Interviewer: The target is a GntR C-terminal domain-containing protein from Brooklawnia sp.

Target sequence: MVRENNKGFRVSPRPGITQLDDLFEARLTIETKTAWLAASNVDDLLMSKLEATWNCQRERSTDPDFEGFRAFLDADHDFHAHIARASGNYYLASALEAMGSHVQRFRSFDQAVVTDHELTLVEHRAIIQALGNRNPNAAQAAMALHLSNLRTRIRQERQADGSQPQAG

Starting minibinder: PSEAEERLYEALFYYYRAKAKYREEGSLTPAEREILRRAFRALIELARESELSEESRGIAREVARYFPRDLPDIIEENLDVL

The predicted pose of the binder on its target:
């Protein structure tokens, strides 16, 4: 009964902080490696796909409604998926794809509140530049920084949200 | 994602954005309240939506339970819905 609102046997409205940390640990492990590998496999098609997703994200970043937010998230998903597939490692790309519903839920719950679109665009641009330079170490570092910064922004927003009563 | 899942994500989007604004400002505009009233009603409907997974229905149900506490500006007109 009381457990349902705060901590008992009921799932909270959004994944807990431990689940967030686990998800980002997995993303950091997989996506920094796929970025490293993708830099070794980069071609004009990959760069064109990444530029298209970046432009879509930029164009939708100022939309105030759900449709714009959804389009921004879809482009974000495509950005990461293109890099993972360009790695040339089927199992790494498949592992990331298998986490897709969990990534989607975190994005839907947390990125709606974290209005960080400009920061994400800068971070994605840095990854694109590293790939365009065919620099595996720079691509890996840029992806790691992006994911680490995103996690920090989400944790900071949850901390601010946690200073309000959540479950009465 | 299915049409029902998109409805869920839309309702969650407006709920979380408004919760953050209400935390910072203490109130919502009439236009914002109307959007949230629709989101609240959608969550109540989605809690029983057979096309959603049980997990997704649970999320809708749980958010609808917290909605009146988190966003009281819209509740004065809908206290008897829950």
């Amino acid at each position: 009964m009381v457990r349902e609102n705060n901590k008992g046997f009921r799932v909270s409205p959004r994944p807990g902080i431990t689940q967030l940390d686990d998800l980002f640990e997995a993303r950091l492990t997989i996506e920094t490696k796929t970025a490293w590998l993708a830099a070794s496999n980069v071609d004009d098609l990959l760069m064109s796909k990444l530029e298209a997703t970046w432009n879509c994200q930029r164009e939708r970043s100022t939309d105030p409604d759900f449709e714009g937010f959804r389009a921004f998230l879809d482009a974000d998903h495509d950005f990461h998926a293109h890099i993972a597939r360009a790695s040339g490692n089927y199992y790494l790309a498949s592992a990331l794809e298998a986490m897709g519903s969990h990534v989607q839920r975190f994005r839907s719950f947390d990125q709606a509140v974290v209005t960080d679109h400009e920061l994400t665009l800068v971070e994605h641009r840095a990854i694109i530049q590293a790939l365009g330079n065919r620099n595996p170490n720079a691509a890996q570092a840029a992806m790691a920084l992006h994911l680490s910064n995103l996690r920090t922004r989400i944790r900071q927003e949850r901390q601010a949200d946690g200073s309000q009563p959540q479950a009465g | 994602p299915s049409e029902a899942e998109e409805r869920l994500y839309e309702a969650l989007f407006y709920y979380y954005r408004a919760k953050a604004k209400y935390r910072e400002e203490g109130s919502l505009t009439p236009a914002e309240r109307e959007i949230l009233r629709r989101a609240f009603r959608a969550l109540i409907e989605l809690a029983r939506e057979s096309e959603l997974s049980e997990e997704s229905r649970g999320i809708a149900r749980e958010v609808a339970r917290y909605f009146p506490r988190d966003l009281p500006d819209i509740i004065e007109e809908n206290l008897d819905v829950l």

Designer: All structures and effects here come from computation, not experiment.

Interviewer: The binder's Glu6 forms a salt bridge with target Arg70, while its Glu24 has no steady contact. How would you describe the impact of Glu6Asp + Glu24Arg on binding?

Designer: Positive, by prediction, so this variant becomes the template. The shorter Asp6 keeps the bridge, and Arg24 has no steady partner here. Elsewhere, binder Arg17 pairs with target Asp63 and binder Tyr9 reaches target Phe109, though some contacts with target Pro13 go. Neither substitution can be credited alone.

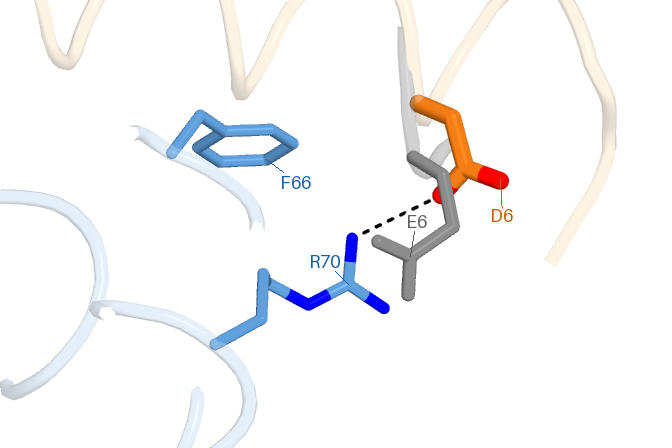
Glu6Asp beside target Phe66 and Arg70, with the old side chain gray, the new one orange and target residues blue. Dashes in these pictures mark polar contacts in a single prediction; a bond that most other predictions lack is treated as absent in the text.

Interviewer: Binder Lys19 pairs with target Asp161, and binder Glu62 grazes target Val11. What's the predicted effect of Lys19Asn + Glu62Ile?

Designer: Negative. Ile62 settles against Val11, but Asn19 only brushes the target. Trading a salt bridge for a small hydrophobic contact may be a poor exchange.

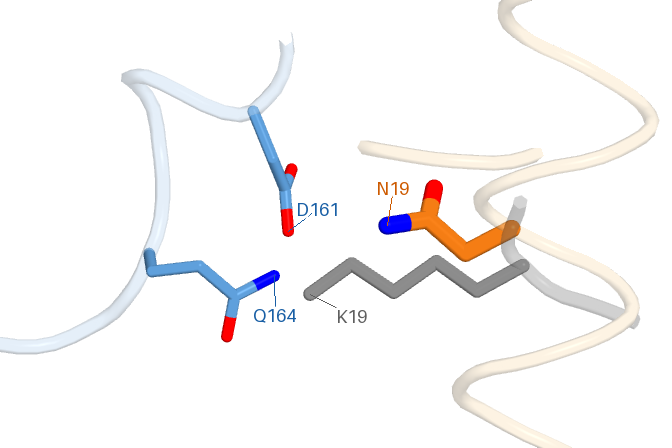
Lys19Asn with target Asp161 and Gln164.

Interviewer: Suppose someone swapped in Ala18Gly + Leu71Phe, at binder positions with no steady target contact. Would that be an upgrade?

Designer: Yes, a predicted upgrade, and both enter the template. Neither new residue engages the target, so contacts don't explain the gain.

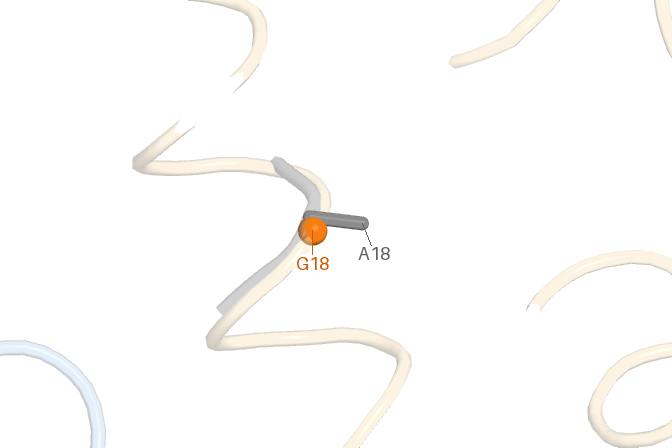
Ala18Gly, with no target residue near enough to draw.

Interviewer: Consider Tyr16Ala + Arg23Lys. Binder Tyr16 lies against target Pro13, Arg14, Phe109 and Val113, while binder Arg23 meets target Glu157 and Ala160. Does this raise, lower or preserve binding?

Designer: It lowers predicted binding sharply. Both replacements make only glancing contact, the binder shifts, and its Lys19 and Arg24 lose salt bridges. A methyl probably cannot fill the ring's space, and lysine, despite its charge, fails to keep the Glu157 bridge.

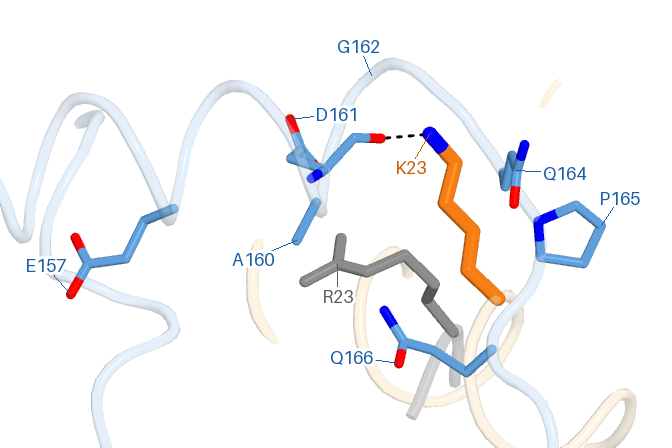
Arg23Lys near target Glu157, Ala160 and Asp161.

Interviewer: Binder Tyr14 rests on target Phe66 and hydrogen-bonds to its backbone; binder Glu55 skims target Val11 and Arg105. How would you describe the impact of Tyr14Asp + Glu55Gln?

Designer: Strongly negative, most likely: no reliable binding arrangement is predicted. I suspect the lost ring, with a charge placed beside hydrophobic Phe66, but the two substitutions aren't separated.

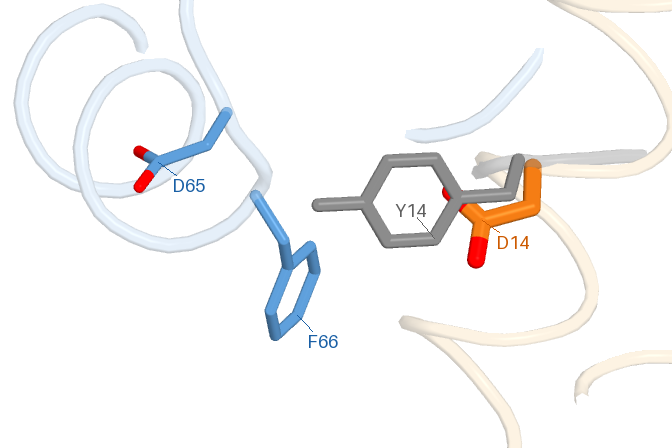
Tyr14Asp laid onto the template's pose, with target Asp65 and Phe66.

Interviewer: Binder Glu10 also leans on target Phe66, while binder Tyr66 now has no steady contact. What's the predicted effect of Glu10Ala + Tyr66His?

Designer: Very negative, with no trustworthy placement for the binder. Glutamate's carbon stem may help cover Phe66 in a way alanine can't, though the histidine could also matter.

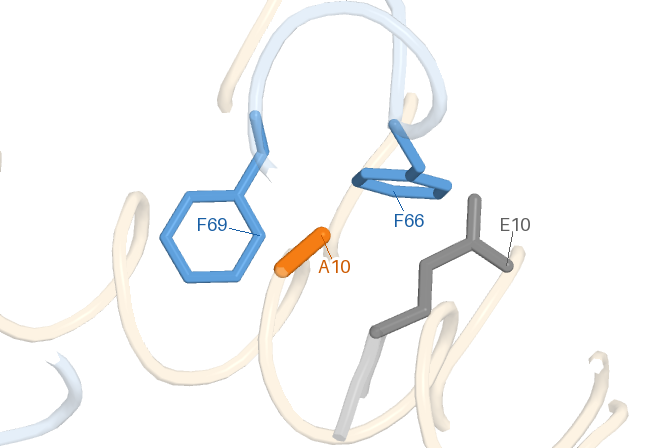
Glu10Ala with target Phe66 and Phe69.

Interviewer: Binder Asp6 pairs with target Arg70, and binder Glu54 has no steady partner. Would swapping in Asp6Ser + Glu54Arg be an upgrade?

Designer: No, a predicted downgrade. Ser6 just brushes target Phe66, and Arg54 finds no partner. Losing the negative charge opposite Arg70 is the plausible cost.

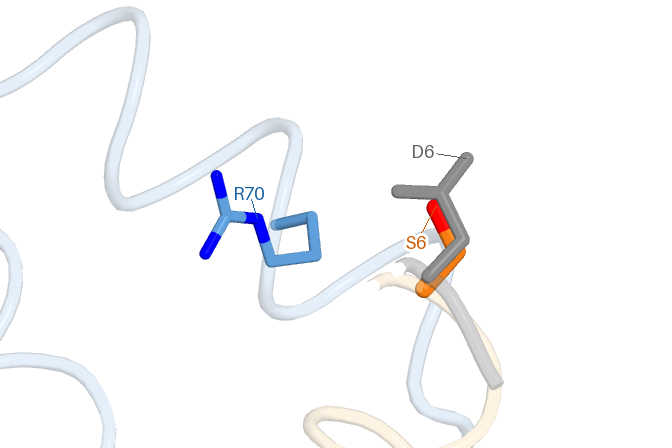
Asp6Ser with target Arg70.

Interviewer: Consider Asp6Glu + Tyr14Leu, changing the binder's partners for target Arg70 and Phe66. Does that raise, lower or preserve binding?

Designer: It lowers it greatly in the prediction. Glu6 keeps the bridge, but Leu14 loses steady contact, and binder Arg17 lets go of target Asp63 and Pro64. Along with the aspartate variant, this suggests position 14 needs tyrosine's reach and hydroxyl, beyond mere hydrophobicity.

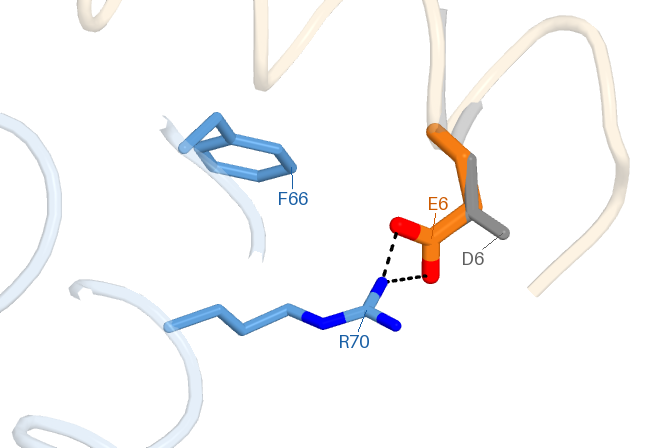
Asp6Glu with target Phe66 and Arg70.

Interviewer: Binder Ala20 touches target Val113, and binder Ile59 lies along target Val11, Ser12 and Pro13. How would you describe the impact of Ala20Leu + Ile59Thr?

Designer: Negative, the predictions suggest. Leu20 also reaches target Thr115, and Thr59 hydrogen-bonds to Ser12's backbone, but the binder moves and its Arg24 loses target Glu157. Extra bulk at 20 or less hydrophobic surface at 59 could be responsible.

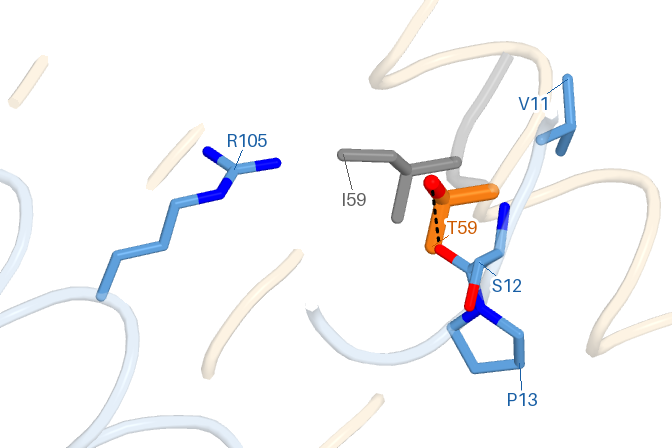
Ile59Thr with target Val11, Ser12, Pro13 and Arg105.

Interviewer: Binder Tyr9 contacts target Phe66, Ser108 and Phe109. Binder Arg24 now hydrogen-bonds to target Thr115 and pairs with Glu157. What's the expected effect of Tyr9Gln + Arg24Ala?

Designer: Negative. Gln9 keeps Phe66 and hydrogen-bonds to Ser108 but loses Phe109, Ala24 holds nothing, and the binder shifts. The new polar contacts apparently don't repay a lost ring and salt bridge.

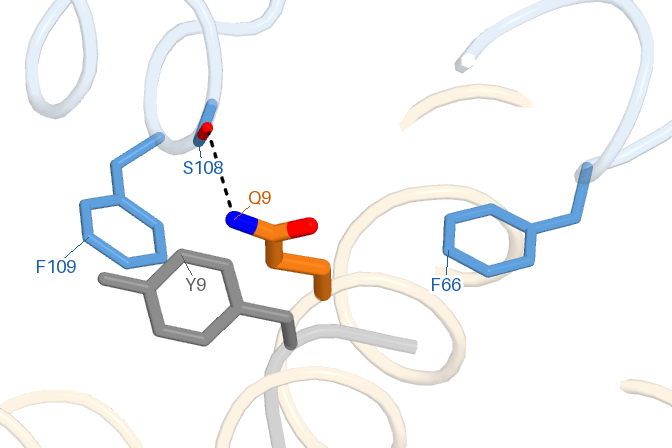
Tyr9Gln with target Phe66, Ser108 and Phe109.

Interviewer: Binder Phe13 nestles among target Asp65, Phe66, Phe69 and Ala112, while binder Tyr66 has no steady contact. Would Phe13Tyr + Tyr66Val be an upgrade?

Designer: Yes, a computed upgrade, and both join the template. Tyr13 retains Phe66, Phe69 and Ala112 and hydrogen-bonds to the backbone of target Pro64. Adding a polar anchor while keeping the ring may explain the gain, despite binder Glu32 now sitting near like-charged target Asp63. Val66 makes no steady contact but could contribute indirectly.

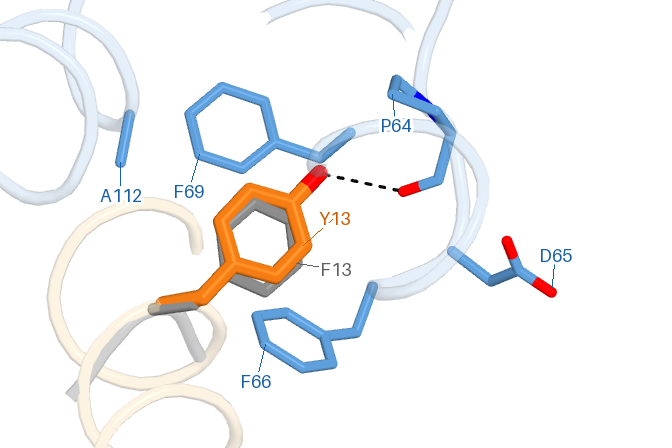
Phe13Tyr with target Pro64, Asp65, Phe66, Phe69 and Ala112.

Interviewer: Consider Tyr16His + Glu62Ile. Binder Tyr16 spans target Pro13, Arg14, Phe109 and Val113, and binder Glu62 now pairs with target Arg10. Does this raise, lower or preserve binding?

Designer: It lowers modelled binding substantially. His16 hardly reaches the target, Ile62 trades the salt bridge for packing against target Pro13 and Ala167, and the binder shifts. Like alanine, histidine seems too small for position 16.

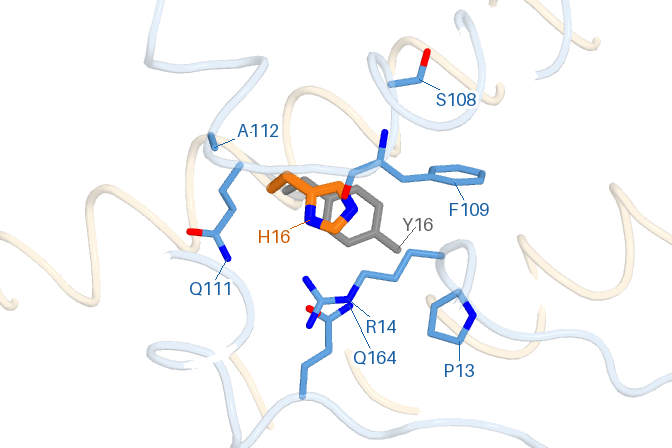
Tyr16His near target Pro13, Arg14, Phe109 and Ala112.

Interviewer: Binder Arg23 bridges target Glu157 and Asp161, and binder Glu62 faces target Arg10. How would you describe the impact of Arg23His + Glu62Lys?

Designer: Severely negative, by prediction. His23 loses steady contact, and Lys62 merely grazes target Pro165. Both ends probably suffer: histidine is short and mostly uncharged, while lysine carries the same charge as Arg10.

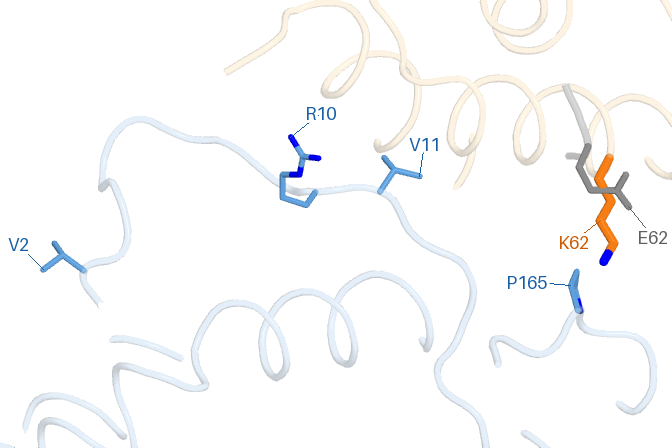
Glu62Lys with target Val2, Arg10, Val11 and Pro165.

Interviewer: Binder Arg17 pairs with target Asp63 and hydrogen-bonds to Pro64's backbone; binder Arg65 has no steady contact. What's the predicted effect of Arg17His + Arg65Leu?

Designer: Heavily negative, leaving no dependable model of the complex. Histidine probably lacks the length and charge to hold that target loop, though Leu65 may share the blame.

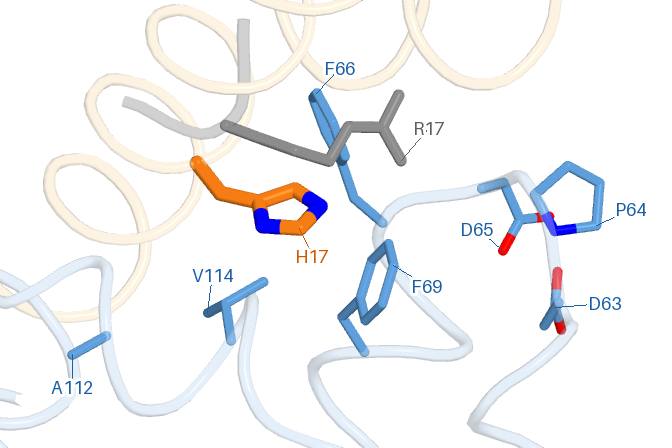
Arg17His near target Asp63, Pro64, Asp65 and Phe66.

Interviewer: Binder Lys21 lightly touches target Asp63 and Thr115, and binder Glu62 pairs with target Arg10. Suppose someone swapped in Lys21Arg + Glu62Met. An upgrade?

Designer: No, an expected downgrade. Arg21 gains a bridge to Asp63, but Met62 only skims the target, and binder Leu12 loses target Pro13. The new bridge apparently doesn't offset those losses.

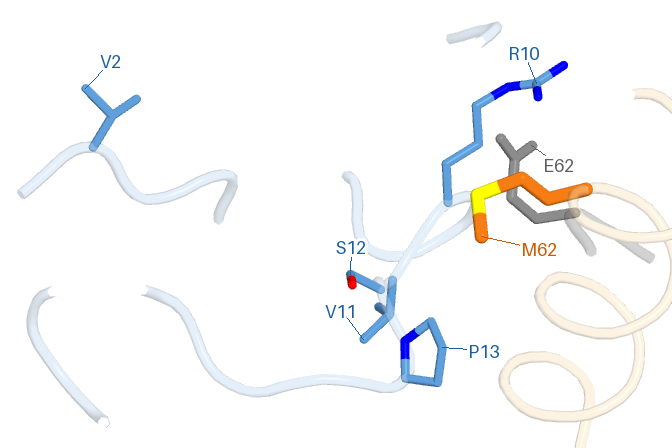
Glu62Met with target Arg10, Val11, Ser12 and Pro13.

Interviewer: Which design comes out best?

Designer: The template carrying Glu6Asp + Phe13Tyr + Ala18Gly + Glu24Arg + Tyr66Val + Leu71Phe. It is predicted to bind far better than the start, with a confidently modelled interface.

Final sequence: PSEAEDRLYEALYYYYRGKAKYRREGSLTPAEREILRRAFRALIELARESELSEESRGIAREVARVFPRDFPDIIEENLDVL

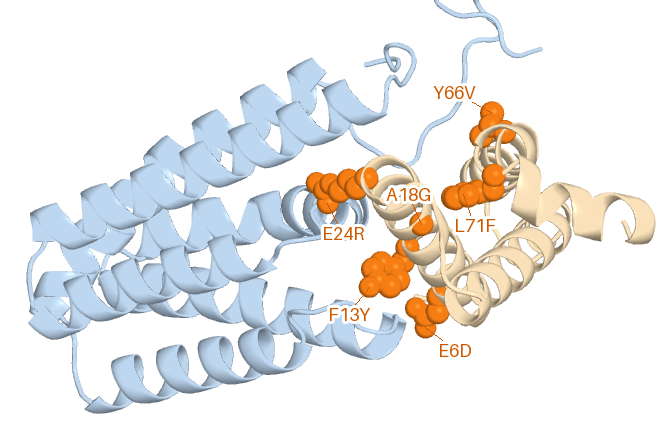
The final complex, with the target pale blue, the binder pale orange and side chains that differ from the start as orange spheres.

Interviewer: What does this target want from a binder?

Designer: Substitutions came in pairs, so individual roles are inferred. The predictions favor a first helix with tyrosines at 9, 13, 14 and 16, covering target Phe66, Phe69, Phe109 and Val113, with those at 13 and 14 also hydrogen-bonding to the backbone. Binder Glu10, Leu12, a small Ala20 and, on the third helix, Ile59 complete the packing.

Around that core, they favor matched charges: binder Asp6 for target Arg70, Glu62 for target Arg10, Arg17 for target Asp63, and Lys19, Arg23 and Arg24 for the target's Glu157 and Asp161. They argue against shrinking the aromatic rings, replacing the contacting arginines with shorter residues, and removing or reversing those paired charges, even when a new contact appears in exchange.